Interviewer: The target is a bacterial ASCH domain-containing protein.

Target sequence: MPALNFKKQFAPKVESGEKRQTIRACREDGKNPHPGQTLYLYTGMRTKSCRKLREETCRESLPVYMDAQENGMVDVFIGGDLLSSADVEKLAVADGFDSSDEFIKFFSCCLPFKGYLILW

Starting minibinder: QVDLLAVLDSIRVEDVREIRPEETEARLERLKAEFRAALARGGPEGAFAEFDGRRELRFFNHVLRRRLREALRAAQ

A model of the two together, with the target as the first chain:
């Protein structure tokens, strides 16, 4: 039963239903959410301020791969398919960022990034 | 000195599964064969252009270019 913690900056959008997705690195135990599983969405996990934001059903879980090209540009793959710059912008906004630049900057310390796009 | 065909042959299914976890050895071998055919038609530049022009194949060019860079560094 996957419980997902959200940083304070994203929690309001998750609670309101505006943010309906999250990108998570592959777990060491290999237990990533699957379509149909209940997702328990929290903020402040492992603290006294822990609060449940929502319960949702996982709609999709798609592989995410991100890596820098030789020229410094970052390729973003969802489900094995390379996203256009416009699609990366849409992904970033859906994930709760103001722009693709902020999205890329957030993940730049973690390249190559291997994980899943979890949708509800 | 770096041999493109040797680098192509060295790609294992584990290398592409980083991007496409569902990829199979059989499909990978077909992709390699298709890339070799593209090499015969238009050389290295032509083959990369053919694969870059097909969105579903761009992941393969990404892996191949990465392994080429690794091989070039190792040849120093």

All structures here are computer models, and the effects on binding are predicted from them rather than measured.

The first mutant changes binder Ile19 to Gly and Arg20 to Phe. Ile19 rests against target Tyr65, Phe77 and Gly80, while Arg20 hydrogen-bonds to that glycine's backbone and pairs with target Asp81. Is this bad news for binding?

Designer: Yes, predicted binding suffers, and no reliable pose emerges. Losing hydrophobic packing, a salt bridge or both could be responsible.

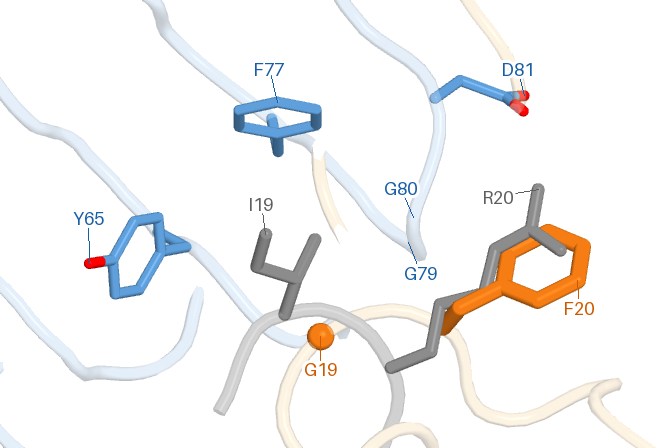
Ile19 to Gly and Arg20 to Phe, with old side chains gray, new ones orange, and target residues including Tyr65, Phe77 and Asp81 blue. Each close-up shows one of several predicted models, with close polar atoms joined by dashes; the description keeps to bonds found in a majority of the models.

Interviewer: How would the binder fare with just Ile19 to Leu, beside those same target rings?

Designer: Likely worse than the start, with an uncertain placement. Leucine is similarly hydrophobic, so its different branching may fit poorly in this arrangement.

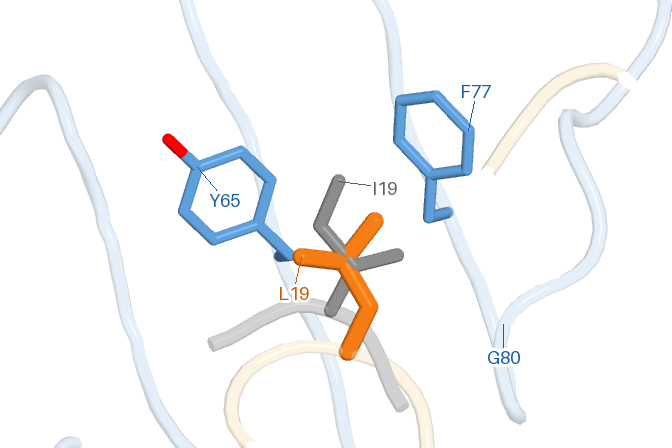
Ile19 to Leu, with target Tyr65, Phe77 and Gly80.

Interviewer: In the binder's adjoining loop, Arg20 holds target Gly80 and Asp81, and Pro21 touches target Pro63. What affinity change is expected from Arg20 to Gly with Pro21 to Leu?

Designer: A predicted decrease, without a dependable pose. Adding glycine and removing proline may loosen the loop, besides costing arginine's charge.

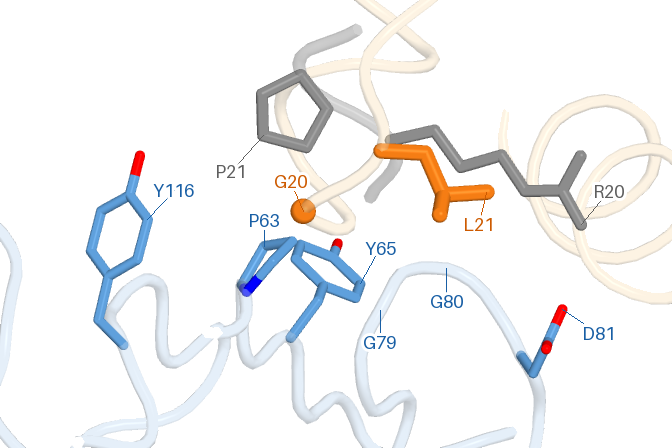
Arg20 to Gly and Pro21 to Leu, overlaid on the earlier pose near target Pro63, Gly80 and Asp81.

Interviewer: Binder Arg55 forms a salt bridge with target Asp87. Is binding diminished by Arg55 to Gln together with Ile19 to Leu?

Designer: Yes, in the prediction, and the docking is unclear. The leucine is unfavourable alone, so glutamine's part is unknown.

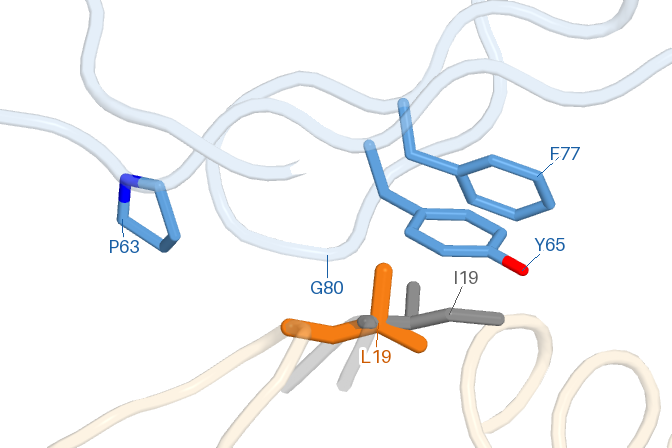
Ile19 to Leu, with target Pro63, Tyr65, Phe77 and Gly80.

Interviewer: Binder Leu31, in helix 3, has no lasting target contact. Would you expect Leu31 to Tyr to help?

Designer: No, modelled engagement seems unaffected, probably because tyrosine also stays off the interface. The starting sequence remains the working design.

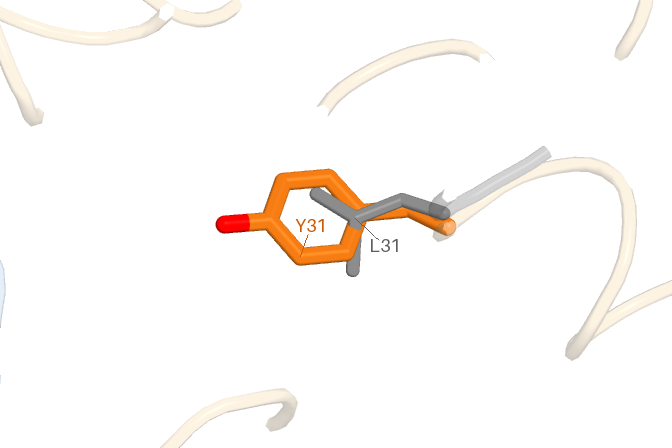
Leu31 to Tyr, with no target residue close enough to draw.

Interviewer: What's your verdict on Glu22 to Lys in the binder's loop, plus Val63 to Gln in helix 5? Neither original residue consistently touches the target.

Designer: Very favourable: predicted binding rises sharply, and this becomes the working design. Lys22 forms a salt bridge with target Asp81, while Gln63 just grazes target Tyr65. The binder also shifts. Its Ile19 gives up packing against target Phe77 and Gly80, gaining contact with target Lys114 and a backbone-to-backbone hydrogen bond with Gly80. Binder Arg20 meets target Gly79, and binder Arg58 leaves target Leu82. Replacing a negative charge with a positive one near an aspartate plausibly helps, but neither mutation can take the credit alone.

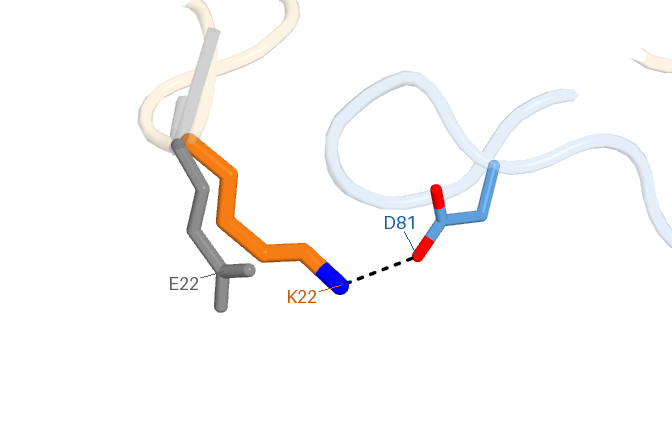
Glu22 to Lys beside target Asp81, with the old binder overlaid on the new pose.

Interviewer: Binder Ile19 now lies against target Tyr65 and Lys114. Is Ile19 to Leu bad news here?

Designer: No, good news: predicted binding rises, and Leu19 joins the working design. It keeps the same partners and backbone bond. Elsewhere, target Lys114 loses its salt bridge to binder Glu18 and has the positive binder Arg66 nearby, so the contacts don't explain the gain. Since this mutation is unfavourable in the starting design, the shifted pose may suit leucine's shape better.

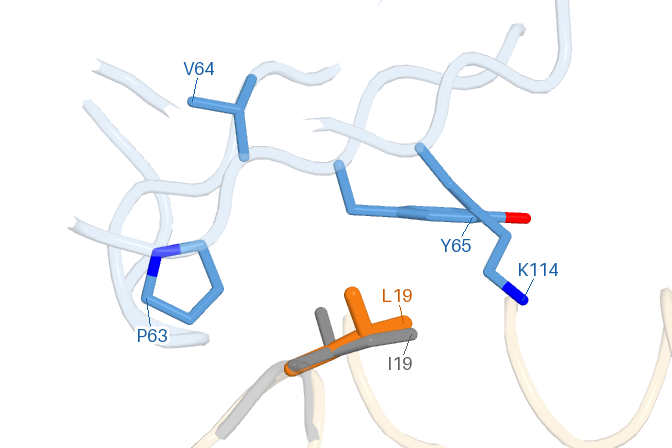
Ile19 to Leu, with target Pro63, Val64, Tyr65 and Lys114.

Interviewer: Binder Phe59 sits against target Phe77 and Gly80, and binder Gln63 brushes target Tyr65. How would Phe59 to Tyr with Gln63 to Phe fare?

Designer: Likely far worse than the working design, with no convincing pose. The added hydroxyl or the new ring might crowd the interface.

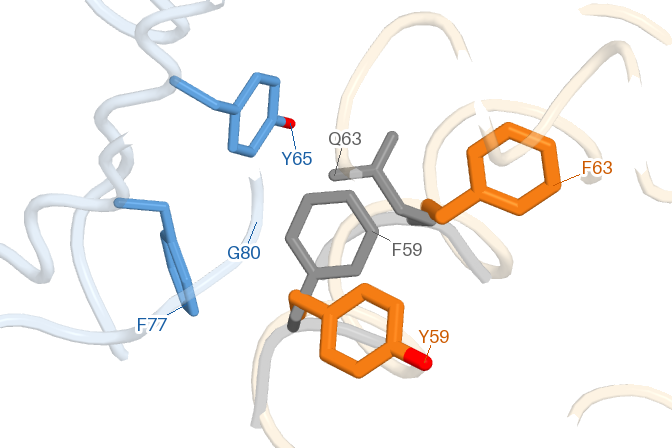
Phe59 to Tyr and Gln63 to Phe, with target Tyr65, Phe77 and Gly80.

Interviewer: Binder Gly53 has no regular target partner, while binder Arg66 touches target Tyr65 near Lys114. What should Gly53 to Phe with Arg66 to Asn do to affinity?

Designer: A large decrease is predicted, and the placement is unresolved. Asparagine may be too short to reach the tyrosine, or phenylalanine may disturb the binder's helix 4.

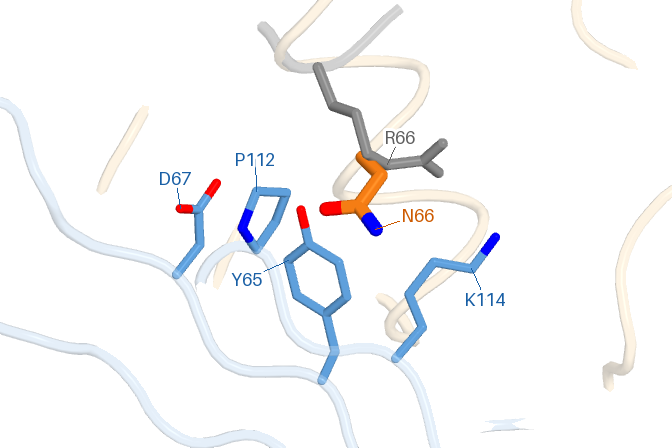
Arg66 to Asn, overlaid on the earlier pose near target Tyr65, Asp67 and Lys114.

Interviewer: Binder Leu19 and Phe59 cover target Tyr65 and Phe77, respectively. Does Leu19 to Tyr with Phe59 to Lys diminish binding?

Designer: Yes, greatly, according to the model, which finds no trustworthy pose. Tyrosine may be too bulky, and lysine would put a charge where two hydrophobic rings meet.

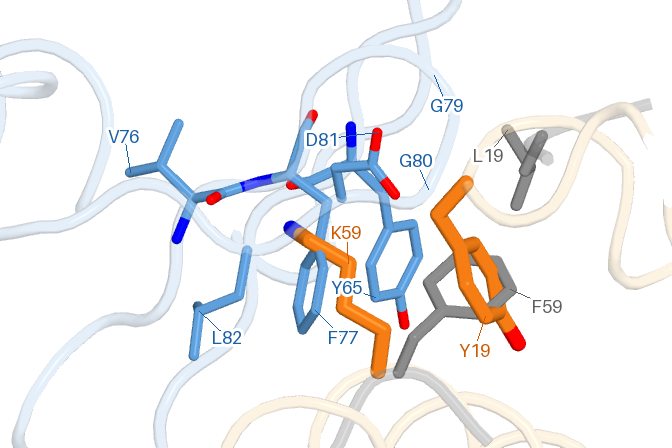
Leu19 to Tyr and Phe59 to Lys, overlaid on the earlier pose near target Tyr65, Phe77 and Gly80.

Interviewer: Would Pro44 to Ile help? That proline, in the binder's helix 4, makes no persistent target contact.

Designer: No, predicted engagement is about the same. Isoleucine finds no partner either, and Pro44 stays.

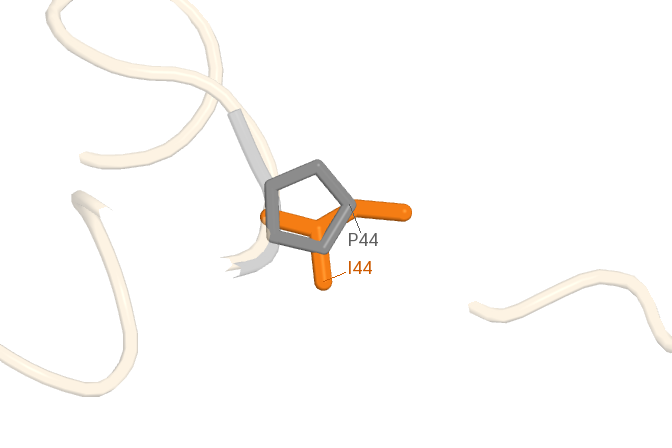
Pro44 to Ile, with no target residue within drawing range.

Interviewer: And your verdict on Leu5 to Ala, in helix 1, with Gly53 to Phe? Neither binder residue steadily engages the target.

Designer: Strongly unfavourable: computed binding drops, and the pose is uncertain. Contacts offer no explanation, though the binder's own fold might suffer.

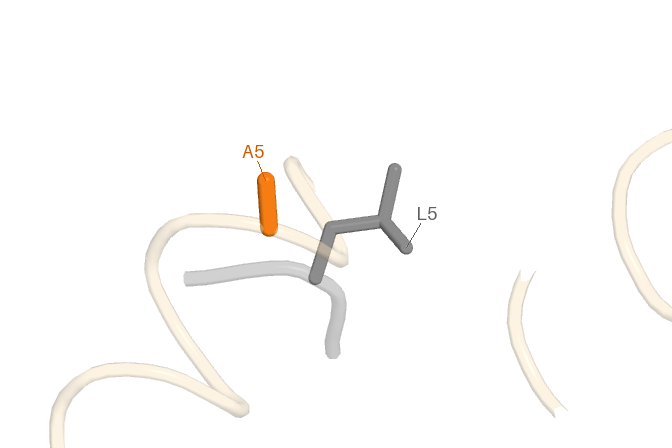
Leu5 to Ala, overlaid on the earlier pose with no target residue nearby.

Interviewer: Binder Arg20 lies along target Gly79 and Gly80. Binder His62 nestles among target Tyr65, Asp67, Gln69 and Phe77, hydrogen-bonding to Asp75. Is Arg20 to Tyr with His62 to Lys bad news?

Designer: Yes, predicted binding suffers badly, with no clear docking. Flexible lysine probably cannot reproduce the fit of histidine's ring, although the loop mutation may also contribute.

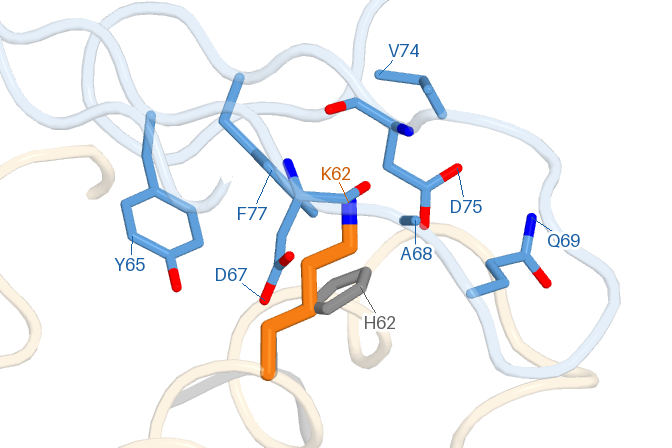
His62 to Lys, overlaid on the earlier pose near target Tyr65, Asp67, Gln69, Asp75 and Phe77.

Interviewer: Binder Leu19 and Arg66 both sit by target Tyr65 and Lys114. How would Leu19 to Ala with Arg66 to Met compare?

Designer: Likely worse than the working design. Met66 touches both target residues without the charge repulsion, and binder Phe59 gains contact with Tyr65. Ala19 keeps the backbone bond but loses leucine's packing, which may outweigh those gains.

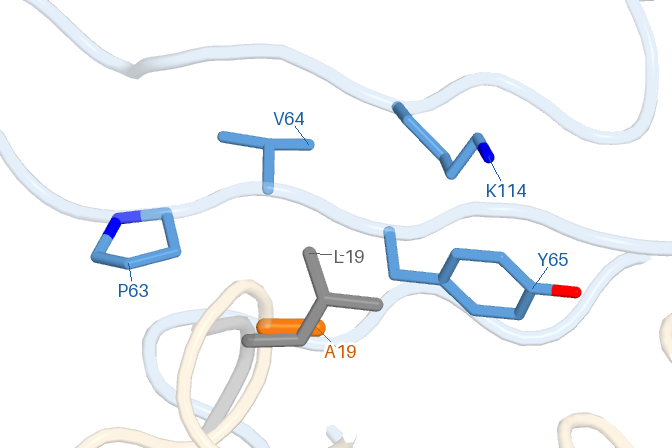
Leu19 to Ala, with target Pro63, Val64, Tyr65 and Lys114.

Interviewer: Binder Arg55 now leans on target Leu82, and binder Arg65 pairs with target Glu70. What affinity change do you expect from Arg55 to Tyr with Arg65 to Asn?

Designer: A large predicted decrease. Tyr55 still touches Leu82 and adds a hydrogen bond to its backbone, and binder Glu18 regains target Lys114. However, Asn65 loses Glu70, and binder Lys22 loses target Asp81. Those salt bridges may matter more than the new contacts.

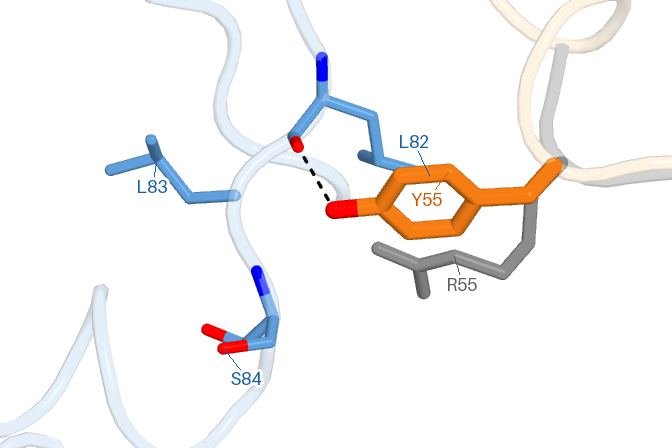
Arg55 to Tyr, with target Leu82, Leu83 and Ser84.

Interviewer: Is binding diminished by binder Leu19 to Arg, at target Tyr65 and Lys114, combined with Arg55 to Trp, at target Leu82?

Designer: Yes, modelled binding falls steeply, leaving no credible pose. Arginine could repel Lys114, and tryptophan may be too large for its site.

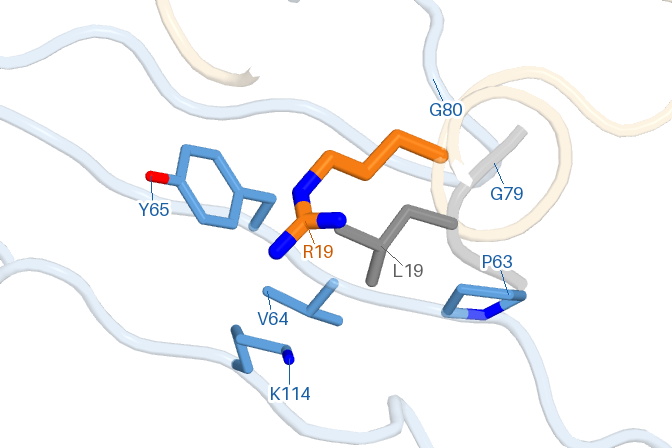
Leu19 to Arg, overlaid on the earlier pose near target Pro63, Tyr65 and Lys114.

Interviewer: Which design comes out best overall?

Designer: The one carrying Ile19 to Leu, Glu22 to Lys and Val63 to Gln. It is predicted to bind far better than the start, with a confidently modelled interface.

Its sequence: QVDLLAVLDSIRVEDVRELRPKETEARLERLKAEFRAALARGGPEGAFAEFDGRRELRFFNHQLRRRLREALRAAQ

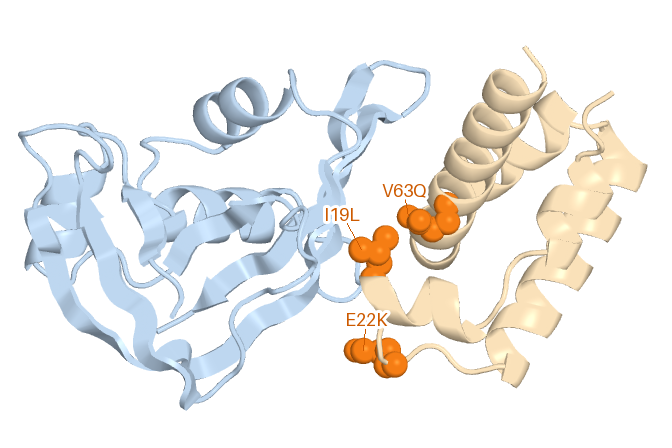
The whole final complex, with the target pale blue, the binder pale orange and the mutated side chains Leu19, Lys22 and Gln63 as orange spheres.

Interviewer: So what does this target want from a binder?

Designer: The predictions favor close packing over target Tyr65 and Phe77. On the binder, that means a medium aliphatic side chain at 19, leucine in this pose, with its backbone bonded to target Gly80. It also means keeping the hydrophobic ring of Phe59, the hydrogen-bonding ring of His62, and the Arg20 and Pro21 loop.

Around that centre, they favor positive side chains facing the target's acids: binder Lys22 with Asp81, Arg58 with Asp75, and Arg65 and Arg69 with Glu70.

They argue against breaking those pairs, making binder position 19 tiny, aromatic or charged, putting lysine at 59 or 62, or adding a ring at 53 or 63. Those cautions come from paired mutations, so each position's share remains uncertain.